# Side chains at the interface of a minibinder and a WXG100 protein

The surface this binder covers is a long, largely hydrophobic face formed by the target's helices, with a tryptophan-bearing loop at one end. The target is a WXG100 family type VII secretion target from Actinomycetota, and the binder is a helical protein of 81 residues. All structures and outcomes here are computed predictions, and none comes from an assay.

Target sequence: MTMYGANPEQLASLGRTLRQQITTIEGVMSTVSSMMAGTTWVGPARDRFENDWNTSFRAALGKLNQAFDAAGGDCIARSNDLMRVMGVR

Starting binder: DARLMAALKKTLKAIVKRLKEVFEEAAEEAEEPDEDLEEILEEMKGIEEAVEAMDGAEGFKEVLRLLARRRRRRARRAARQ

The two are predicted to dock like this:
Amino acid sequence: MTMYGANPEQLASLGRTLRQQITTIEGVMSTVSSMMAGTTWVGPARDRFENDWNTSFRAALGKLNQAFDAAGGDCIARSNDLMRVMGVR
Amino acid sequence: DARLMAALKKTLKAIVKRLKEVFEEAAEEAEEPDEDLEEILEEMKGIEEAVEAMDGAEGFKEVLRLLARRRRRRARRAARQ
């Protein structure tokens, strides 16, 4: 942090960073799926993870993607509102 | 947002922990040392530590990079069959 408090430019940058996490989350999901598909062993531990992955973990990551998208958009929208209120245009 | 990064970190910790447990059980069930599984476990321990140390977006990208690197070991294991 190089400044006290947030300004419109810092809010917009934070918003874009938050939205970039969506790509990283999708990378994690793709990587985990590839690791499980590339593994040749079969057993109850793998079956348990695949079940949890399909029912719990993917859903949690999806909700986080939605939250990152919304938070990023809110940061950008608030940056625009601050510039408008301050008469910057 | 710190709250979102904290929630992400918590979710990643759970995923990596459960994934590490899968590989630990596979290695124990084998009884014979499986060098690929033991190497996977070492890498998973490193990834688990990286998630614990995760601080913001850069830490998260590093976790993904470590996970993606793990995949190369599969080609060696297939050659042993």
């Amino acid at each position: 942090m190089t400044m006290y408090g947030a300004n419109p430019e810092q809010l917009a940058s934070l918003g874009r960073t938050l939205r970039q996490q969506i790509t990283t989350i999708e990378g994690v999901m793709s990587t985990v799926s590839s690791m499980m598909a590339g593994t040749t062993w079969v057993g109850p531990a793998r079956d348990r993870f695949e079940n949890d992955w399909n029912t719990s973990f993917r859903a949690a990551l999806g909700k986080l993607n939605q939250a990152f998208d919304a938070a990023g958009g809110d940061c950008i929208a608030r940056s625009n509102d601050l510039m408008r209120v301050m008469g910057v245009r | 947002d710190a709250r979102l990064m904290a929630a992400l970190k918590k979710t990643l910790k759970a995923i990596v922990k459960r994934l590490k447990e899968v590989f630990e059980e596979a290695a124990e069930e084998a009884e014979e040392p499986d060098e690929d599984l033991e190497e996977i476990l070492e890498e998973m321990k490193g990834i688990e530590e990286a998630v614990e140390a995760m601080d913001g977006a850069e830490g998260f990208k590093e976790v993904l990079r470590l996970l993606a690197r793990r995949r190369r070991r599969r080609a060696r294991r297939a050659a042993r069959q």

The binder's first helix runs from the target's Phe68, past Phe57 and Phe49, to Trp41 in the loop. Its third helix follows the target from Thr24 to Gly38. Each round mutates the incumbent, the best design so far, and is judged against it. Mutations carry forward only when the variant ranks higher.

## The two ends of the first helix

Round 1 puts glutamine in place of Met5, which rests against the target's Phe68. The model predicts impaired binding. It cannot place the variant reliably, so new contacts are unknown, but a polar amide is probably a poorer partner for an aromatic ring than methionine is.

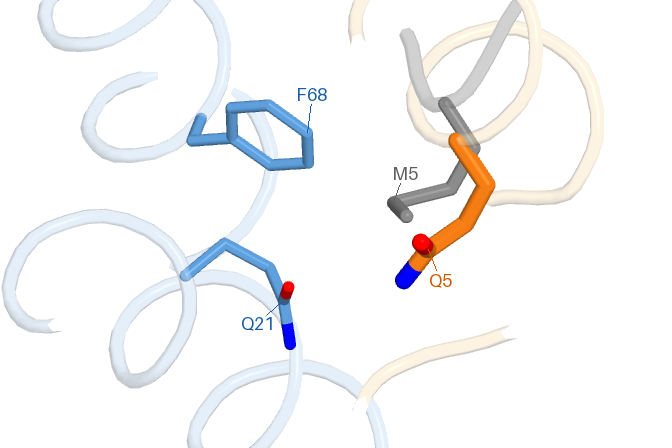
Glutamine (orange) in place of the binder's Met5 (gray), with the target's Gln21 and Phe68 in blue. Each close-up shows one of several predicted models, with close polar atoms joined by dashes; the text follows the consensus of the predictions, so the two can differ.

Round 2 tries leucine in place of Ala26, which touches the target's Trp41 at the helix's other end. The model suggests that this leaves affinity lower than before. No dependable pose emerges, though one plausible reading is that the space beside the indole ring fits a methyl group and little more.

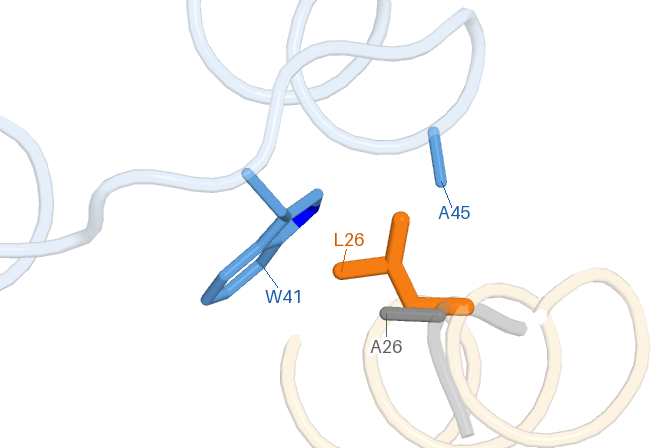
Leucine in place of Ala26, overlaid on the earlier pose, with the target's Trp41 and Ala45.

Round 3 places phenylalanine at the binder's Leu4, which meets the target's Ala67 and Phe68. This binder is predicted to underperform the incumbent, and its position on the target is uncertain. Both side chains are hydrophobic, so the likely difficulty is the ring's size and rigid shape.

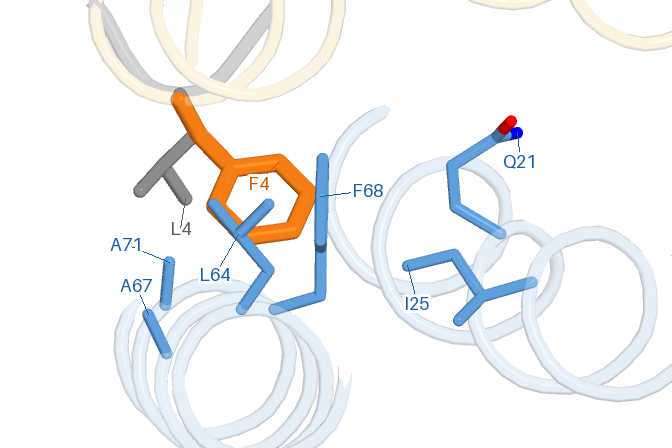
Phenylalanine in place of Leu4, overlaid on the earlier pose, with target residues including Ala67, Phe68 and Ala71.

## The hydrophobic face under the first and third helices

Round 4 combines valine in place of Arg18, leucine in place of Ala26 and leucine in place of Phe60. Arg18 lies against the target's Phe49 and Phe57 and forms a salt bridge with its Asp52. Ala26 touches target Trp41, while Phe60, on the third helix, covers target Thr24, Ile25 and Val28. The variant shows greatly reduced predicted binding and has no reliable pose. Leu26 is already unfavorable alone, and the other two mutations may add to the cost, but their shares cannot be separated.

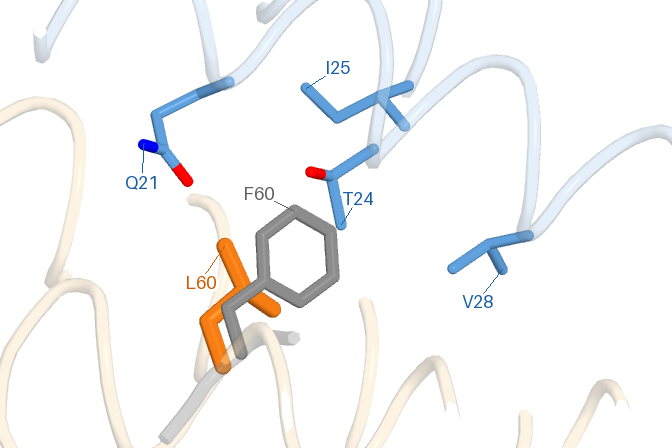
Leucine in place of Phe60, overlaid on the earlier pose, with the target's Gln21, Thr24, Ile25 and Val28.

Round 5 introduces arginine in place of Leu8, asparagine in place of Lys61 and methionine in place of Arg77. Leu8 sits among the target's Ile25, Leu64 and Phe68. On the third helix, Lys61 only grazes target Gln20 and Thr24, and Arg77 has no lasting contact. The model returns severely impaired binding, with no trustworthy placement. Burying a charge at position 8 is the likeliest cause, although it is not tested alone.

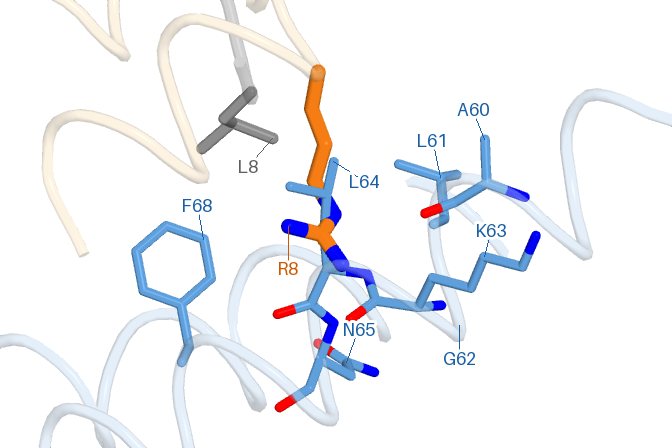
Arginine in place of Leu8, overlaid on the earlier pose, with target residues including Leu61, Leu64 and Phe68.

Round 6 tests tyrosine in place of Phe60, the ring over the target's Thr24, Ile25 and Val28. Modelled affinity ends up lower than before, and the pose is uncertain. The only addition is a hydroxyl, which may have to shed water without finding a hydrogen-bond partner in this mostly nonpolar patch.

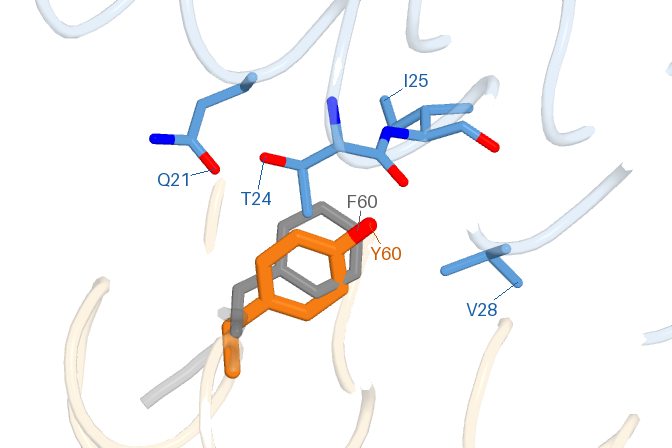
Tyrosine in place of Phe60, with the target's Gln21, Thr24, Ile25 and Val28.

Round 7 puts leucine in place of Arg70, which leans on the target's Met35 from the third helix. This binder is predicted to outperform the incumbent by a wide margin, and Leu70 is carried forward. Leucine keeps the Met35 contact, probably suiting it better because it brings no charge. The binder's Arg71 now also touches Met35, its Arg74 hydrogen-bonds to that residue's backbone, and its Glu25 reaches target Pro44. Binder Phe23 loses touch with Met35.

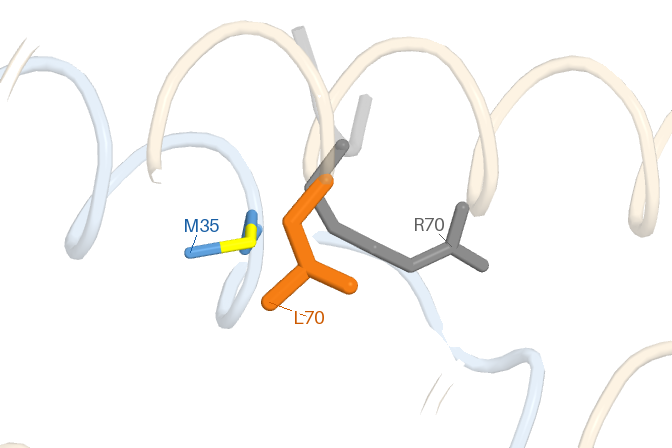
Leucine in place of Arg70, with the target's Met35.

## The target helix just beyond the loop

Round 8 brings tyrosine in place of Ile15, tryptophan in place of Glu25 and threonine in place of Phe60. Ile15 nestles among the target's Phe49, Trp53, Phe57 and Leu61. Glu25 lies along target Gly43, Pro44 and Ala45, hydrogen-bonding to the Ala45 backbone, and Phe60 covers the patch around target Ile25. The variant shows sharply reduced computed binding and cannot be placed with confidence. Three contact sites change together, so none can take the blame alone.

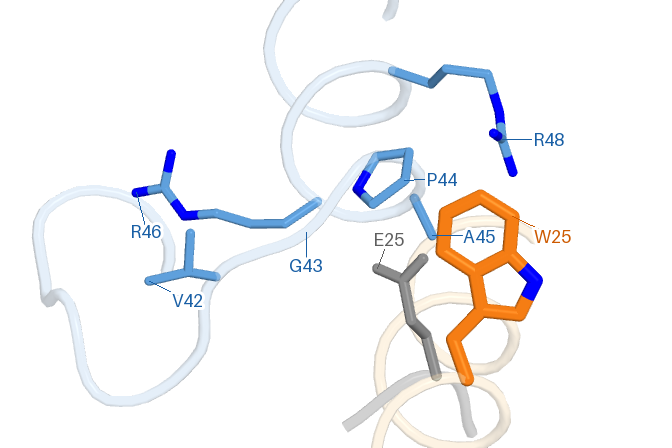
Tryptophan in place of Glu25, overlaid on the earlier pose, with the target's Val42 through Arg46 and Arg48.

Round 9 reverses a charge, with glutamate in place of Arg18. The arginine touches the target's Phe49 and Phe57 and pairs with its Asp52, but also sits near the positive target Arg48. The model predicts essentially unaltered binding, so Arg18 stays. Glutamate keeps both aromatic contacts and touches Arg48 and Asp52, the latter now a like charge, while binder Glu25 slips off target Pro44. With a target charge of each sign nearby, the swap may simply trade one repulsion for another.

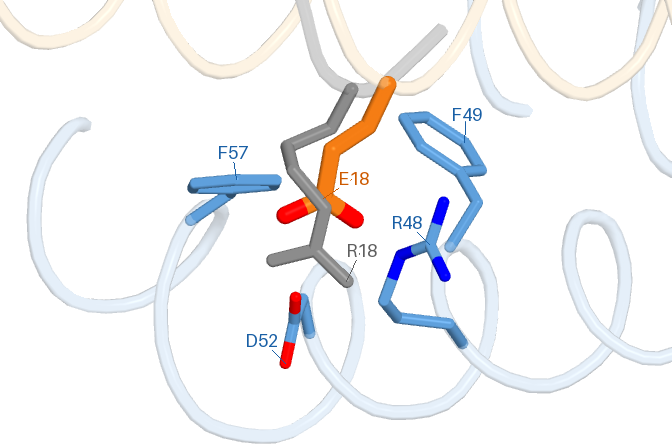
Glutamate in place of Arg18, with the target's Arg48, Phe49, Asp52 and Phe57.

Round 10 also reverses a charge, with lysine in place of Glu25, which spans target Gly43 to Ala45 and bonds to the Ala45 backbone. The model suggests that affinity falls far below its previous level. Lysine touches only Ala45 and makes no hydrogen bond. A target helix begins here, and the exposed backbone NH groups at a helix start generally welcome a carboxylate. Lysine cannot accept their hydrogen bonds, which probably explains the loss.

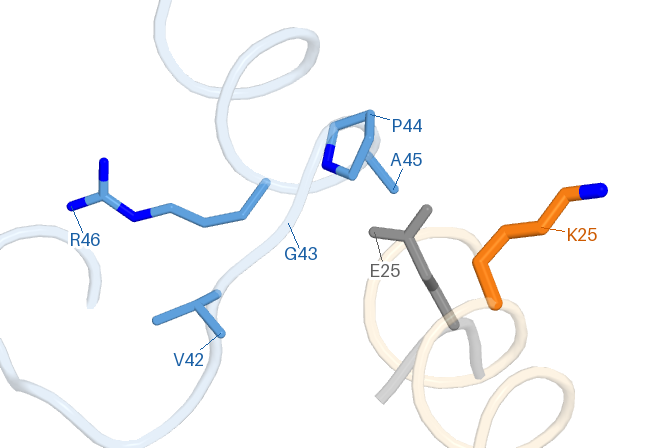
Lysine in place of Glu25, with the target's Val42 through Arg46.

## The track of the third helix

Round 11 combines methionine in place of Leu37, tyrosine in place of the binder's Leu64 and arginine in place of Ala68. Leu37, on the second helix, has no consistent target contact in the incumbent. Leu64 lies across target Thr24, Gly27 and Val28, and Ala68 brushes target Thr31. This binder is predicted to outperform the incumbent, and all three mutations are kept. Each new residue has the same contacts as its predecessor, or the same lack of them, so contacts do not explain the gain.

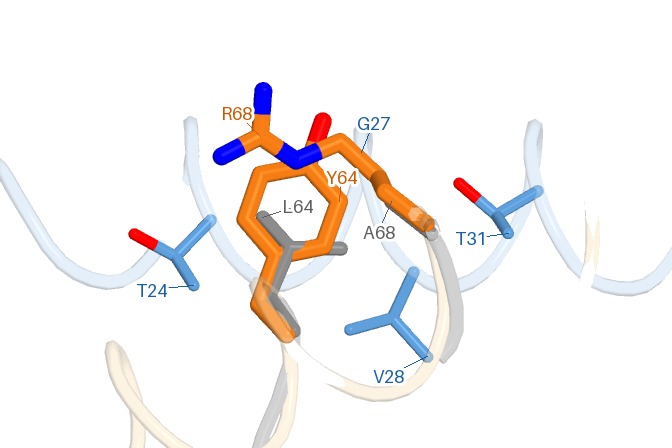
Tyrosine in place of binder Leu64 and arginine in place of Ala68, with the target's Thr24, Gly27, Val28 and Thr31.

Round 12 tries valine in place of Arg74, which touches the target's Met35 and Thr39 and hydrogen-bonds to the Met35 backbone. The variant shows improved predicted binding and becomes the incumbent. Valine retains only the packing against Met35, while binder Arg71 gains a hydrogen bond to target Ser34. As at position 70, a compact nonpolar group seems to suit this methionine better than a long, charged one, even at the price of a backbone hydrogen bond.

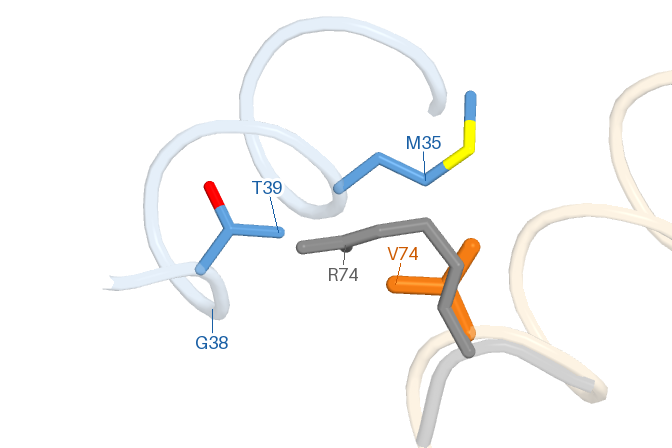
Valine in place of Arg74, with the target's Met35, Gly38 and Thr39.

Round 13 restores leucine in place of Tyr64, which covers the target's Thr24, Gly27 and Val28. The model returns about the same binding, and Tyr64 stays. Leucine reaches the same residues. This hints that the gain in round 11 owes more to Met37 or Arg68 than to the tyrosine.

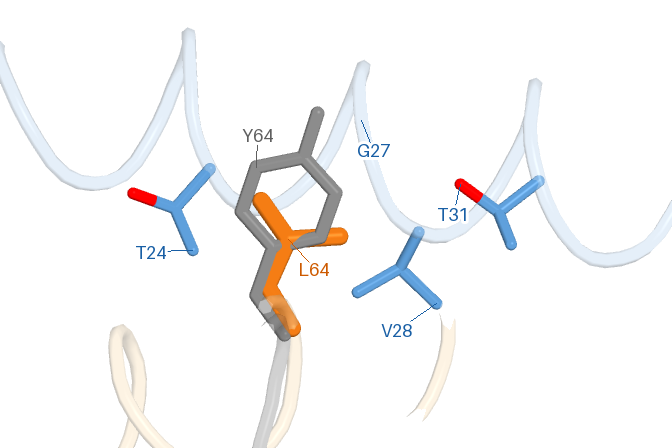
Leucine in place of Tyr64, with the target's Thr24, Gly27, Val28 and Thr31.

Round 14 puts isoleucine in place of Tyr64, over that same patch. Modelled affinity remains roughly where it was, so the incumbent holds. Isoleucine preserves the local contacts, while binder Leu12 gains contact with target Val28 and binder Arg71 loses its bond to target Ser34. The surface over the target's Gly27 appears to accept hydrophobic groups of several shapes.

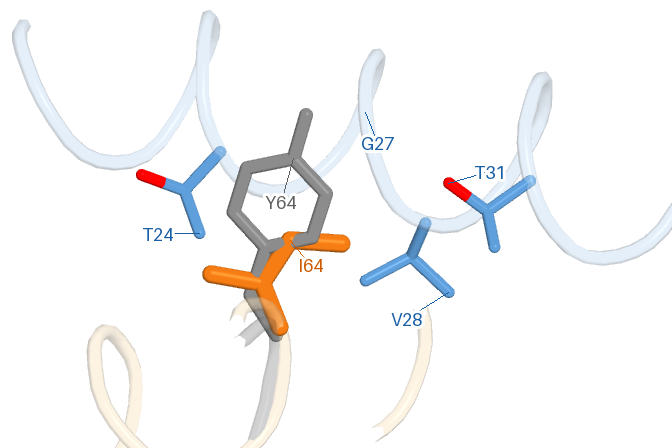
Isoleucine in place of Tyr64, with the target's Thr24, Gly27, Val28 and Thr31.

## The center and edges of the first helix

Round 15 introduces proline in place of Leu8, glutamate in place of Leu12 and methionine in place of Arg18. Leu8 contacts the target's Ile25, Leu64 and Phe68, Leu12 skims its Val28, and Arg18 meets its Phe49, Phe57 and Asp52. This binder is predicted to fall far short of the incumbent, and no credible pose results. Proline may distort the helix, and glutamate brings charge near a nonpolar surface, but neither effect is isolated.

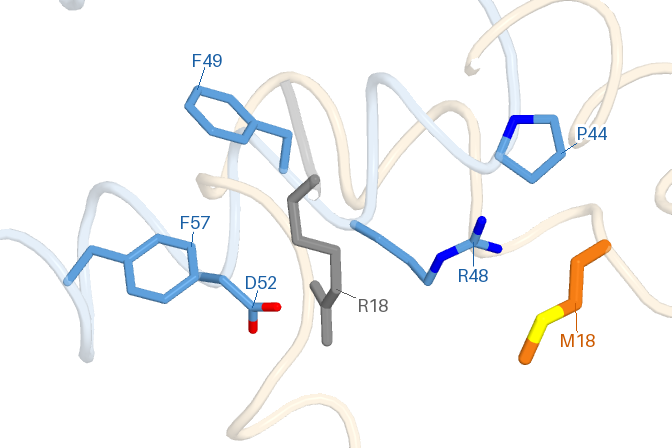
Methionine in place of Arg18, overlaid on the earlier pose, with target residues including Arg48, Phe49, Asp52 and Phe57.

Round 16 tests methionine in place of Glu29, which scarcely reaches the target's Val42. The variant shows essentially unchanged predicted binding and is not kept. Methionine settles against Val42, while binder Arg71 loses its bond to target Ser34. A contact at the rim may bury too little surface to matter.

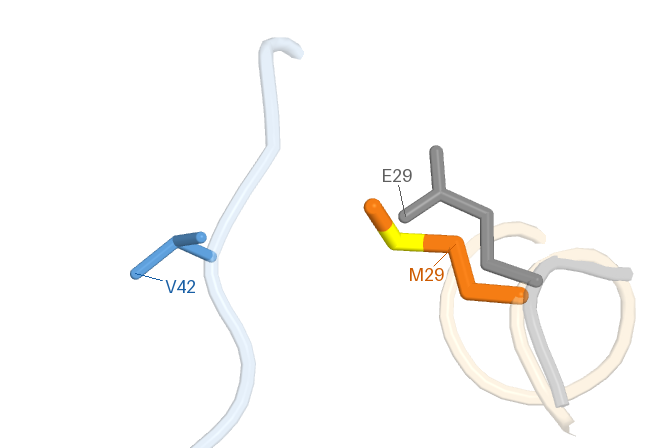
Methionine in place of Glu29, with the target's Val42.

Round 17 combines tyrosine in place of Ile15, tryptophan in place of Val22 and serine in place of Arg68. Ile15 touches the target's Trp53, Phe57 and Leu61, and Val22 its Trp41, Ala45, Arg46 and Phe49. Arg68 only grazes target Thr31. The model predicts heavily impaired binding. Tyrosine gains target Val32 and Phe49 but loses Leu61, tryptophan adds target Met36 and a hydrogen bond to the Trp41 backbone, and serine still grazes Thr31. Binder Thr11 and Arg71 lose their links to target Leu61 and Ser34, respectively. The larger rings may disturb the helix's fit despite their new contacts, though the three mutations cannot be judged separately.

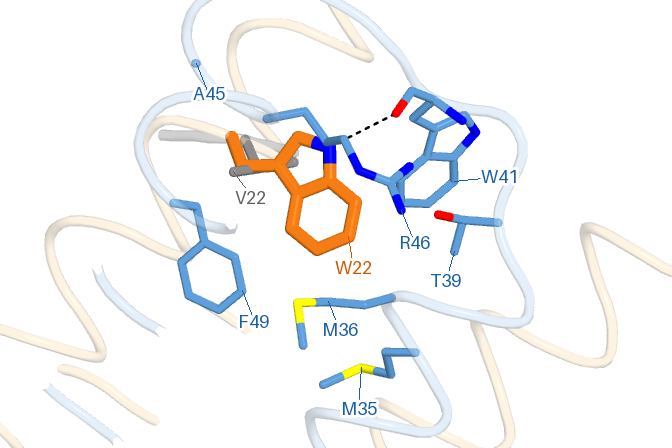
Tryptophan in place of Val22, with target residues including Met36, Trp41, Ala45, Arg46 and Phe49.

Round 18 puts tyrosine in place of Ala7, which lightly touches the target's Leu64. The model suggests that affinity stays about level, and Ala7 remains. The ring makes fuller contact with that leucine, but probably lies too far toward the edge to add much.

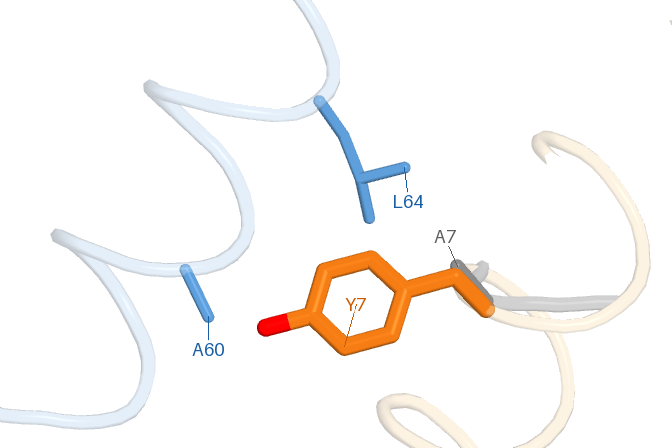
Tyrosine in place of Ala7, with the target's Ala60 and Leu64.

Round 19 brings serine in place of Leu8, phenylalanine in place of Leu12 and tyrosine in place of Glu25. Leu8 sits among target Ile25, Leu64 and Phe68, and Leu12 skims target Val28. Glu25 touches target Gly43 and Ala45 and bonds to the backbone of Ala45 and Arg46. This binder is predicted to underperform the incumbent badly. Serine keeps only Phe68, phenylalanine meets Ile25, and tyrosine touches Ala45 without the hydrogen bonds. Binder Val22 and Ala26 lose target Arg46 and Trp41, respectively, and binder Phe60 trades target Thr24 for Gln21. Weakening both ends of the helix together is the likely cause.

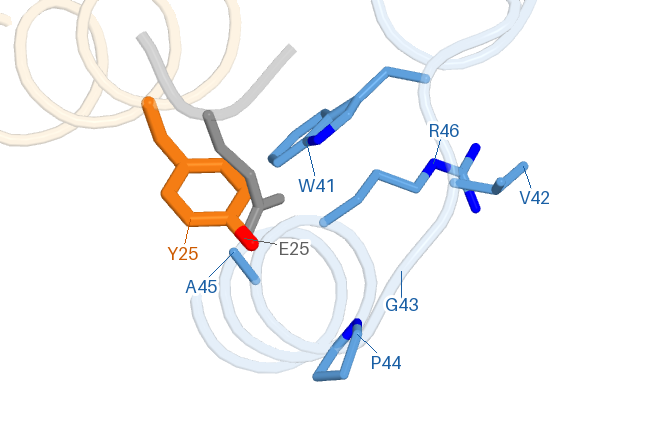
Tyrosine in place of Glu25, with the target's Trp41 through Arg46.

## The interface as a whole

The best design is the round 12 variant, which is predicted to bind far better than the start. It differs by Met37, Tyr64, Arg68, Leu70 and Val74. In its final model Met37 touches the target's Trp41, as Leu37 does in the starting design.

Final binder: DARLMAALKKTLKAIVKRLKEVFEEAAEEAEEPDEDMEEILEEMKGIEEAVEAMDGAEGFKEVYRLLRRLRRRVARRAARQ

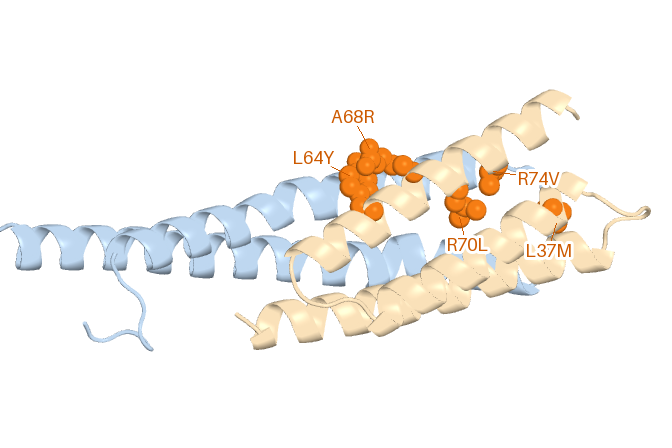
The final complex, with the target pale blue, the binder pale orange and side chains that differ from the start as orange spheres.

The predictions favor a closely fitted hydrophobic stripe on the binder's first helix: Leu4, Met5 and Leu8 around target Phe68, Ile15 against target Trp53 and Phe57, and Val22 and a small Ala26 beside target Trp41. Single mutations support the choices at positions 4, 5 and 26, whereas the evidence for 8, 15 and 22 comes from contacts and combined mutations. Among polar contacts, the predictions favor Glu25 bonded to the backbone where a target helix begins, while position 18 tolerates either charge.

On the third helix, they favor phenylalanine at 60 and compact nonpolar residues at 70 and 74, facing target Met35. Binder position 64 accepts leucine, isoleucine or tyrosine, and added hydrophobic contact at 7 or 29 brings no clear predicted gain. The changes to avoid, by these predictions, are polar groups or extra bulk in the closely fitted hydrophobic sites, arginine at 70 or 74, and loss of the hydrogen-bond acceptor at 25.